# An antibody Fv against a thioredoxin

Target, thioredoxin from Candidatus Borkfalkia: MVREMNTDDFRAALKEGKTLVADFWAAWCGPCRMLGPVLDALSEDYGEKADFVKVNVDDNPDIAEEYGIMSIPCVMVFKNGELSGKNVGFVPKETMREFIDKNI

Starting Fv: VH: DVQLQESGPGLVKPSQSLSLTCTVTGYSITSLAEWNWIRQFPGNKLEWMGYIDYDGDTYYNPSLKSRISITRDTSKNQFFLQLNSVTTEDTATYYCAIDRKYGMYWGQGTLVTVSA VL: DIVLTQSPTIMSVSPGEKVTLTCSASSSMEYGVMYWYQQKPGSSPKVWIYSTSKLASGVPARFSGSGSGTSYSLTISSMEAEDAASYFCLQAHGNLVTFGGGTKLELK

Folding the sequences together gives this model.
């Protein structure tokens, strides 16, 4: 499913060369709450192709600053530990699927 | 330290529009947050009315959908509530609030009475 | 649409007693976020518990929050006079925010 990561977990996963779909979010953010179920549903379709994770920007400001998170929700796709693409704002499930497929 | 202050007429006649201003100091309304209007009826029941976010996007309580408008003026660091076609059932204390990491921080509220 | 039910509307409790306030949601929202607000007469609500169980700054350790799914609670381990207030639950879900009807907690 979509696993919560802190700064240390996130950095370790990228250092290991993982492929991640990372959701940068906050609890107060309405569109973030709309996007959560979309990413949960999509995570079922990818298996070992990508790890779906979420990073709360209020609890992890250092990573949010490092990746220049200025607007949330922000979904970043990392391919083998390297940033491949990002999507800012809510999008429907199939639009998000197309974005993820293009970047893994 | 963020501060929020509601202002506007305390008395509105039925069928007219209710207009309120929230003046914000100590935090920019274009910084990450959601800017809310909430009202509290006689009898203490609370109703969330809607918000405008830091990007200027609005979201409203469906129960108010056709009557409510929330707007902002970023140059004055203010956001506004307009509620059209009011009735005596709209009599309430109206609060503005900022929603961030730890939940909402509320202004002091302003009573609006709808009476003929 | 989520409805949050807080019952009873008024609860009277003696000093030193354990208090449990409940908030029932009409359905479970996986990505919903639950809060509790305290309001004393003449004042605006203040966040008391955020993210279901985390105490807001300055909230005494005798308070706790818990819950999941459709059932949430705020507990005071030992009632004190200053705890008499109205308590509202709130759920943020999608772009919407819903309040419970509130419970007025009185000192007996």
């Amino acid at each position: 499913m979509v696993r919560e990561m802190n700064t240390d977990d996130f950095r370790a996963a990228l250092k290991e060369g993982k492929t991640l779909v990372a959701d940068f979010w906050a609890a107060w953010c309405g569109p973030c709450r709309m996007l959560g179920p979309v990413l949960d549903a999509l995570s079922e379709d990818y298996g070992e192709k990508a790890d779906f994770v979420k990073v709360n920007v209020d609890d992890n400001p250092d990573i949010a600053e490092e990746y220049g998170i200025m607007s949330i929700p922000c979904v970043m796709v990392f391919k083998n530990g390297e940033l491949s693409g990002k999507n800012v704002g809510f999008v429907p499930k199939e639009t998000m699927r197309e974005f993820i497929d293009k970047n893994i | 330290d963020v501060q929020l202050q509601e202002s506007g007429p305390g008395l509105v006649k039925p069928s007219q529009s209710l207009s309120l201003t929230c003046t914000v100091t100590g935090y920019s309304i274009t910084s990450l947050a959601e800017w809310n209007w909430i009202r509290q009826f006689p009898g203490n029941k609370l109703e969330w009315m809607g918000y405008i976010d830091y990007d200027g996007d609005t979201y409203y309580n469906p129960s108010l959908k056709s009557r409510i408008s929330i707007t902002r003026d970023t140059s004055k660091n203010q956001f506004f509530l307009q509620l059209n076609s009011v009735t005596t059932e709209d009599t309430a204390t109206y609060y503005c609030a900022i929603d961030r990491k730890y939940g909402m921080y509320w202004g002091q509220g302003t009573l609006v009475t709808v009476s003929a | 649409d989520i409805v949050l039910t807080q019952s009873p509307t008024i609860m009277s409790v003696s000093p030193g007693e354990k208090v449990t306030l409940t908030c029932s949601a009409s359905s479970s929202m996986e990505y919903g976020v639950m809060y509790w607000y305290q309001q004393k007469p003449g004042s605006s609500p203040k966040v008391w518990i955020y993210s279901t169980s985390k105490l807001a700054s300055g909230v005494p350790a005798r308070f706790s929050g818990s819950g999941s799914g459709t059932s949430y609670s705020l507990t005071i381990s030992s009632m004190e006079a200053e705890d008499a207030a109205s308590y509202f639950c709130l759920q943020a879900h999608g772009n919407l925010v819903t309040f419970g009807g509130g419970t007025k907690l009185e000192l007996k």

The site centred on the target's Trp28-Cys29-Gly30-Pro31 segment, part of the classic thioredoxin active-site motif. It extended along the helix from Arg33 to Asp40 and onto loops bearing Asp58, Asp59 and Met70 to Ile72. Binder residues are marked VH or VL and numbered sequentially along each chain, and unmarked residues belong to the target.

All structures were modelled, and the effect of each swap was judged from computed interface quality rather than measured. Each variant was compared with the template, the best design up to that point.

## The rim of the Trp28 loop

With VL p.Tyr35Lys, predicted affinity decreased. The tyrosine had only grazed Ala27, and the lysine made no steady contact. In CDR-H3, VH Lys101 lost its salt bridge to Asp59 and its hydrogen bond to the Asp58 backbone, while VH Tyr102 gained a hydrogen bond to Asp59. The ring may have supported nearby loops in a way a flexible, charged chain could not.

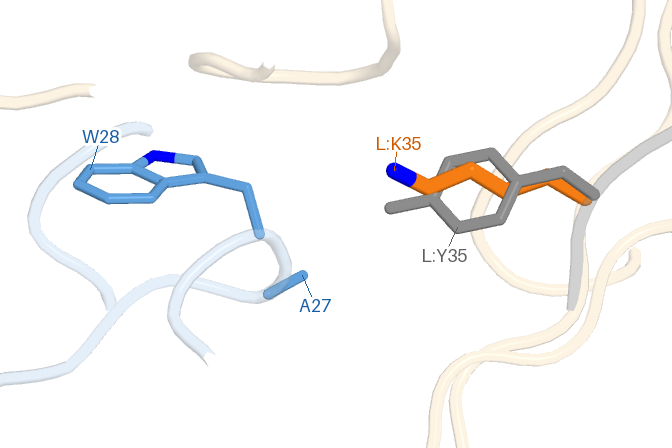
VL p.Tyr35Lys near Ala27 and Trp28, with the old side chain gray, the new one orange and target residues blue. The close-ups each come from a single predicted structure, whose polar contacts are dashed; only those that persist from model to model count as bonds in the text.

The variant VH p.Leu32His was predicted to bind worse. This CDR-H1 leucine had packed against Trp28. Histidine kept that contact, reached Met70 and hydrogen-bonded to its backbone, so the contacts alone did not explain the decline. Burying a polar ring may have cost more than the new bond returned.

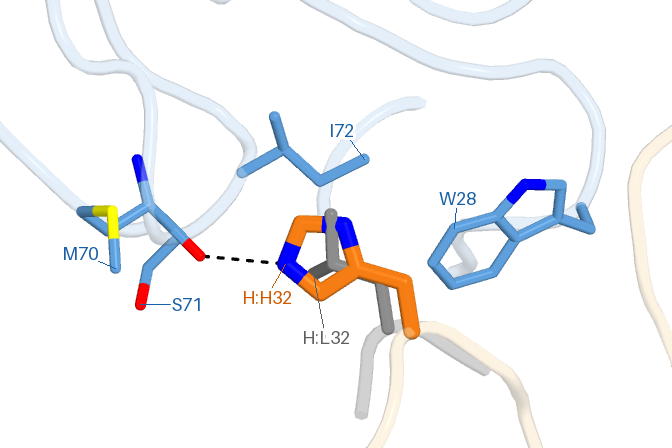
VH p.Leu32His among Trp28, Met70, Ser71 and Ile72.

Predicted affinity fell for VH p.Glu34Thr + VL p.Tyr31Pro. The glutamate had lain against Trp28 and Cys29 and hydrogen-bonded to the Gly30 backbone, but the shorter threonine reached only Trp28. In CDR-L1, the tyrosine had covered Gly36, Pro37 and Asp40 and hydrogen-bonded to Asp40, whereas proline held no steady contact. VL Val33 also left Ala27, and VH Tyr102 again bonded to Asp59 as VH Lys101 lost its bonds. Either swap could have been responsible.

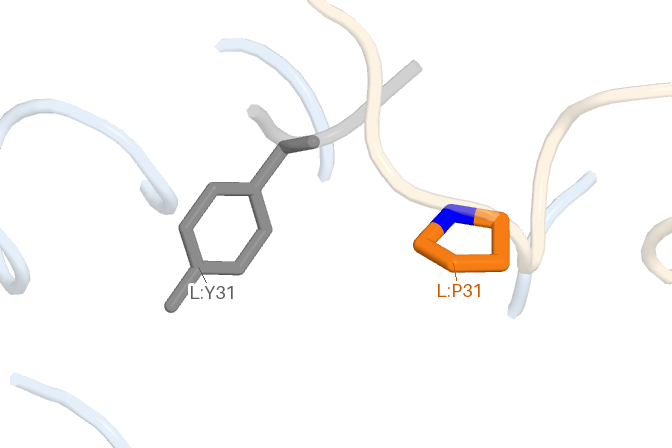
VL p.Tyr31Pro, with the old binder laid onto the new pose and no target residue near enough to draw.

## The heavy-chain loops around Trp28

VH p.Tyr54Gln + VH p.Arg100His left predicted affinity about unchanged, and the template was kept. In CDR-H2, glutamine preserved the tyrosine's hydrogen bond to Ser71, but not its packing on Trp28 and Ser71 or its bond to the Ile72 backbone. VH His100, like the arginine, merely brushed Trp28. VH Leu32 gained contact with Ser71, while the Asp59 salt bridge and some VL packing on Arg33 and Asp40 disappeared. These losses were apparently tolerable or offset.

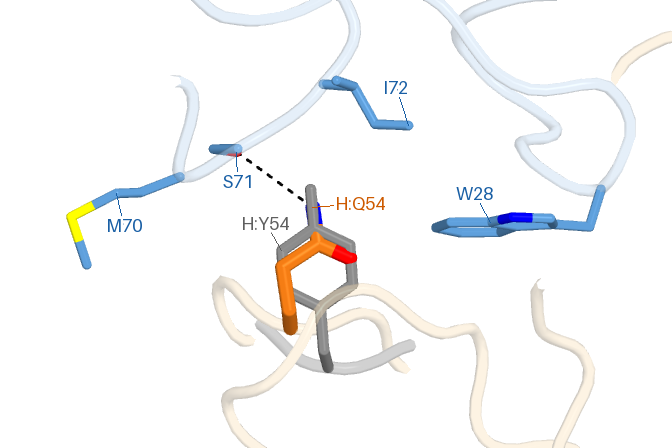
VH p.Tyr54Gln beside Trp28, Met70, Ser71 and Ile72.

For VH p.Arg100Gly + VL p.Tyr35Phe, predicted affinity decreased sharply. The original residues had only skimmed Trp28 and Ala27, respectively, yet the variant could not be placed reliably on the target. Glycine may have loosened CDR-H3, or the missing tyrosine hydroxyl may have mattered.

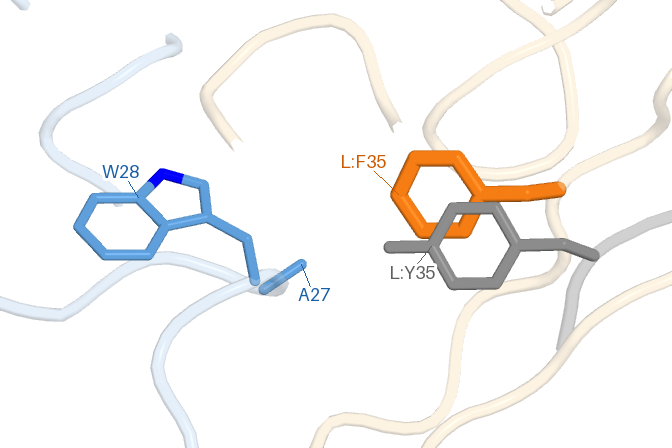
VL p.Tyr35Phe near Ala27 and Trp28.

VH p.Glu34Tyr + VH p.Asp99Trp was predicted to bind far worse, and its binding geometry was uncertain. Two acidic residues beside Trp28 had become bulky aromatics, and the glutamate that bonded to Gly30 was gone. Crowding was plausible, though neither swap could be singled out.

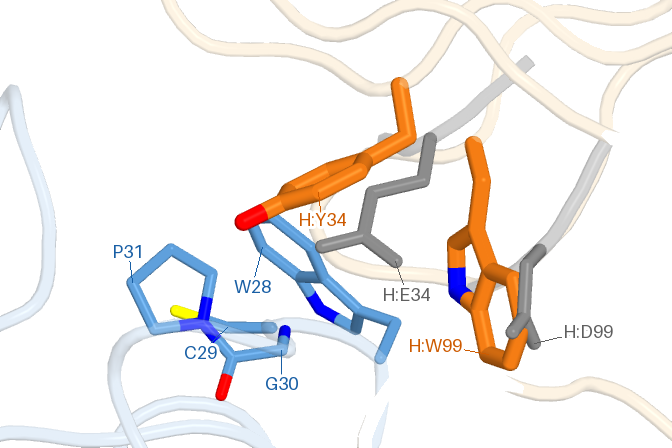
VH p.Glu34Tyr + VH p.Asp99Trp beside Trp28, Cys29, Gly30 and Pro31.

## The helix face and the neighbouring loops

A large drop in predicted affinity followed VH p.Ala33Met + VL p.Tyr31His. The alanine had sat at the fringe of Trp28, and the tyrosine against the helix. No dependable model of the complex emerged, so the effects of the two swaps could not be separated here.

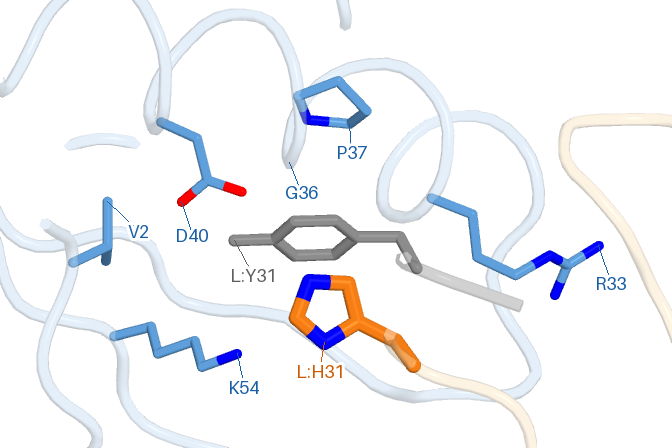
VL p.Tyr31His with Arg33, Gly36, Pro37 and Asp40 among the target residues drawn.

Predicted binding weakened with VL p.Gly94Lys. The backbone hydrogen bond from this CDR-L3 position to Arg33 survived, and lysine added packing on Arg33 and Met34. A positive charge beside arginine, or the loss of glycine's backbone freedom, may have outweighed that packing.

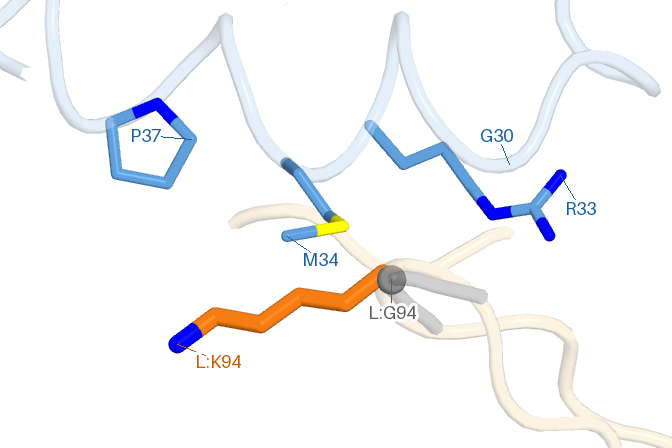
VL p.Gly94Lys near Gly30, Arg33, Met34 and Pro37.

The single swap VH p.Asp99Asn greatly reduced predicted affinity. Both side chains made only glancing contact with Trp28. VH Lys101 again lost its bonds to Asp58 and Asp59, and VH Tyr102 bonded to Asp59. Direct contacts hardly accounted for so large an effect, which suggested that the aspartate helped organize CDR-H3.

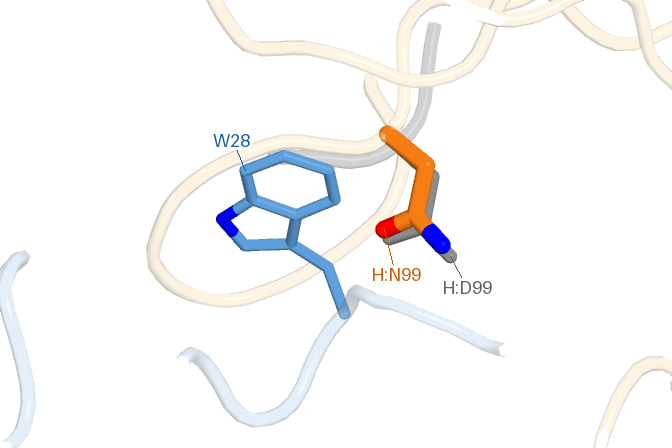
VH p.Asp99Asn next to Trp28.

With VL p.Tyr31His alone, predicted affinity increased, and this variant became the template. Histidine kept the packing on Gly36 and Pro37 and the hydrogen bond to Asp40, although it no longer packed against the aspartate. The smaller ring may have fitted the helix better while still offering a hydrogen-bond donor. The result also implicated VH Met33, alone or in combination, in the earlier pair's decline.

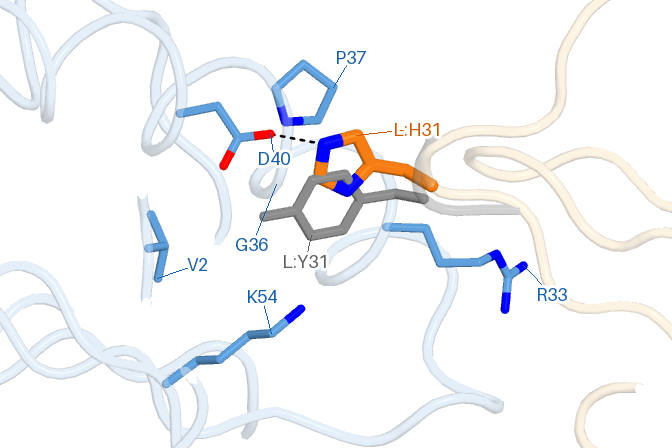
VL p.Tyr31His facing Arg33, Gly36, Pro37 and Asp40.

VH p.Asp99Gly + VL p.Asn95Val was predicted to bind worse than the new template. The aspartate had by now settled against Trp28, which glycine scarcely reached. In CDR-L3, valine retained the asparagine's contacts with Gly30 and Met34 and added Pro31. Losing the aspartate may again have been costly, but the valine's contribution remained unknown.

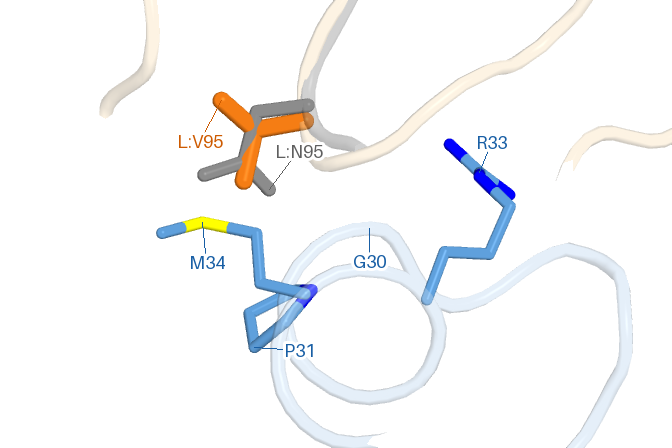
VL p.Asn95Val among Gly30, Pro31, Arg33 and Met34.

## Ala27 and the acidic Asp58 loop

Predicted affinity rose with VH p.Asp55Asn + VL p.Val33Glu, and both swaps entered the template. VH Asn55 stayed at the edge of Ser71, and VL Glu33 packed on Ala27 as valine had. VH Tyr102 now packed on Asp58 and hydrogen-bonded to Asp59, while VH Lys101 gave up its bonds to both. Similar exchanges had accompanied decreases, so this shift did not explain the gain by itself. Altered charge may have helped, but neither swap was tested alone.

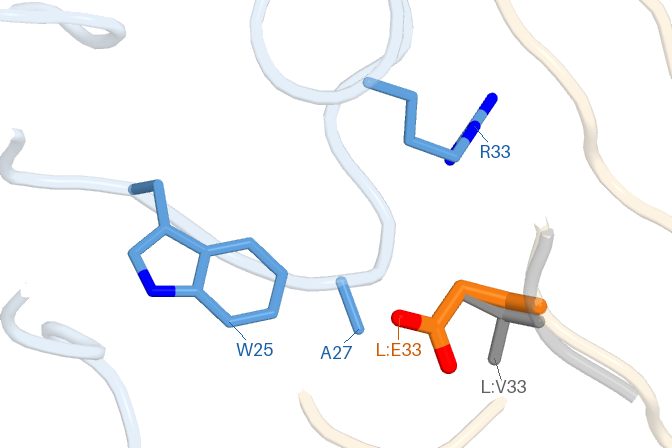
VL p.Val33Glu near Trp25, Ala27 and Arg33.

The pair VH p.Ala33Val + VH p.Lys101Phe was predicted to bind much worse, with no trustworthy placement on the target. The lysine had still rested on Asp58, and phenylalanine would be a poor partner for that acidic loop. Valine, like methionine earlier, may also have been too large for VH position 33.

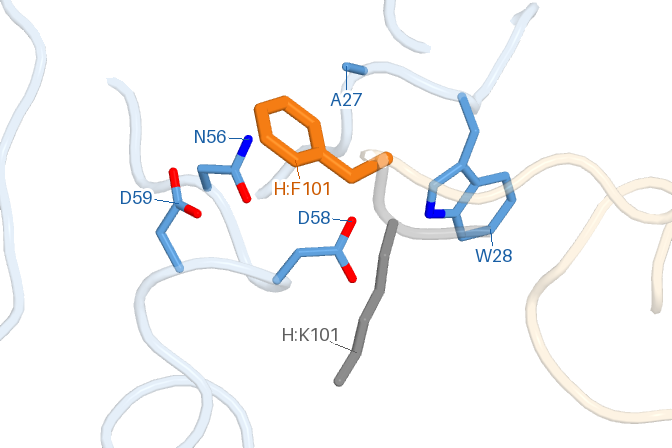
VH p.Lys101Phe, with the variant laid onto the earlier design's pose, near Ala27, Trp28, Asn56, Asp58 and Asp59.

On its own, VL p.Tyr35Phe lowered predicted affinity. Removing the hydroxyl ended the light contact with Ala27 and Trp28, and VL His31 lost its hydrogen bond to Asp40. Since lysine had also fared worse, both ring and hydroxyl seemed useful at this position.

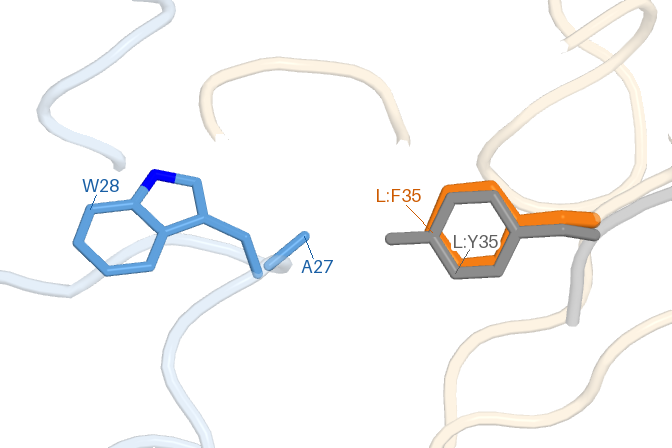
VL p.Tyr35Phe beside Ala27 and Trp28.

Predicted affinity decreased with VH p.Tyr102Arg. The tyrosine had packed on Asp58 and hydrogen-bonded to Asp59, whereas arginine made no lasting contact despite its complementary charge. The bond from VL His31 to Asp40 was also lost. A rigid ring probably presented its donor more reliably than a flexible chain.

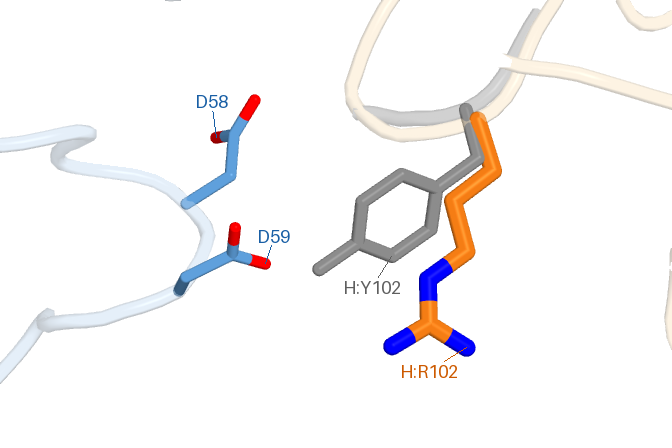
VH p.Tyr102Arg near Asp58 and Asp59.

## The whole interface

The best design carried VH p.Asp55Asn + VL p.Tyr31His + VL p.Val33Glu. It was predicted to bind better than the starting Fv, with a confidently modelled interface.

Final Fv: VH: DVQLQESGPGLVKPSQSLSLTCTVTGYSITSLAEWNWIRQFPGNKLEWMGYIDYNGDTYYNPSLKSRISITRDTSKNQFFLQLNSVTTEDTATYYCAIDRKYGMYWGQGTLVTVSA VL: DIVLTQSPTIMSVSPGEKVTLTCSASSSMEHGEMYWYQQKPGSSPKVWIYSTSKLASGVPARFSGSGSGTSYSLTISSMEAEDAASYFCLQAHGNLVTFGGGTKLELK

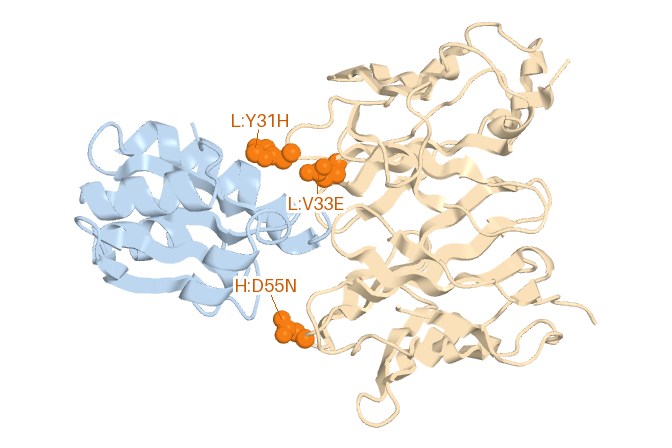
The final complex, with the target pale blue, the binder pale orange and side chains that differ from the start as orange spheres.

The predictions favored surrounding Trp28 with VH Leu32, Glu34, Tyr54, Asp99 and Arg100, with the glutamate long enough to reach the Gly30 backbone. VH positions 54 and 100 tolerated a joint change to other polar residues. On the helix, they favored a compact ring at VL 31 able to hydrogen-bond to Asp40, and glycine at VL 94 beside Arg33. The acidic loop was well served by VH Lys101 and Tyr102, with no need for a salt bridge. VH Asn55 and VL Glu33 were supported only as a pair.

The predictions argued against replacing VH Asp99 or VL Tyr35, even conservatively, and against histidine at VH 32, lysine at VL 94 and arginine at VH 102. Less certainly, because the swaps came in pairs, they disfavored extra bulk at VH 33, 34 and 101, glycine at VH 100 and proline at VL 31. Added contacts alone did not guarantee better predicted binding.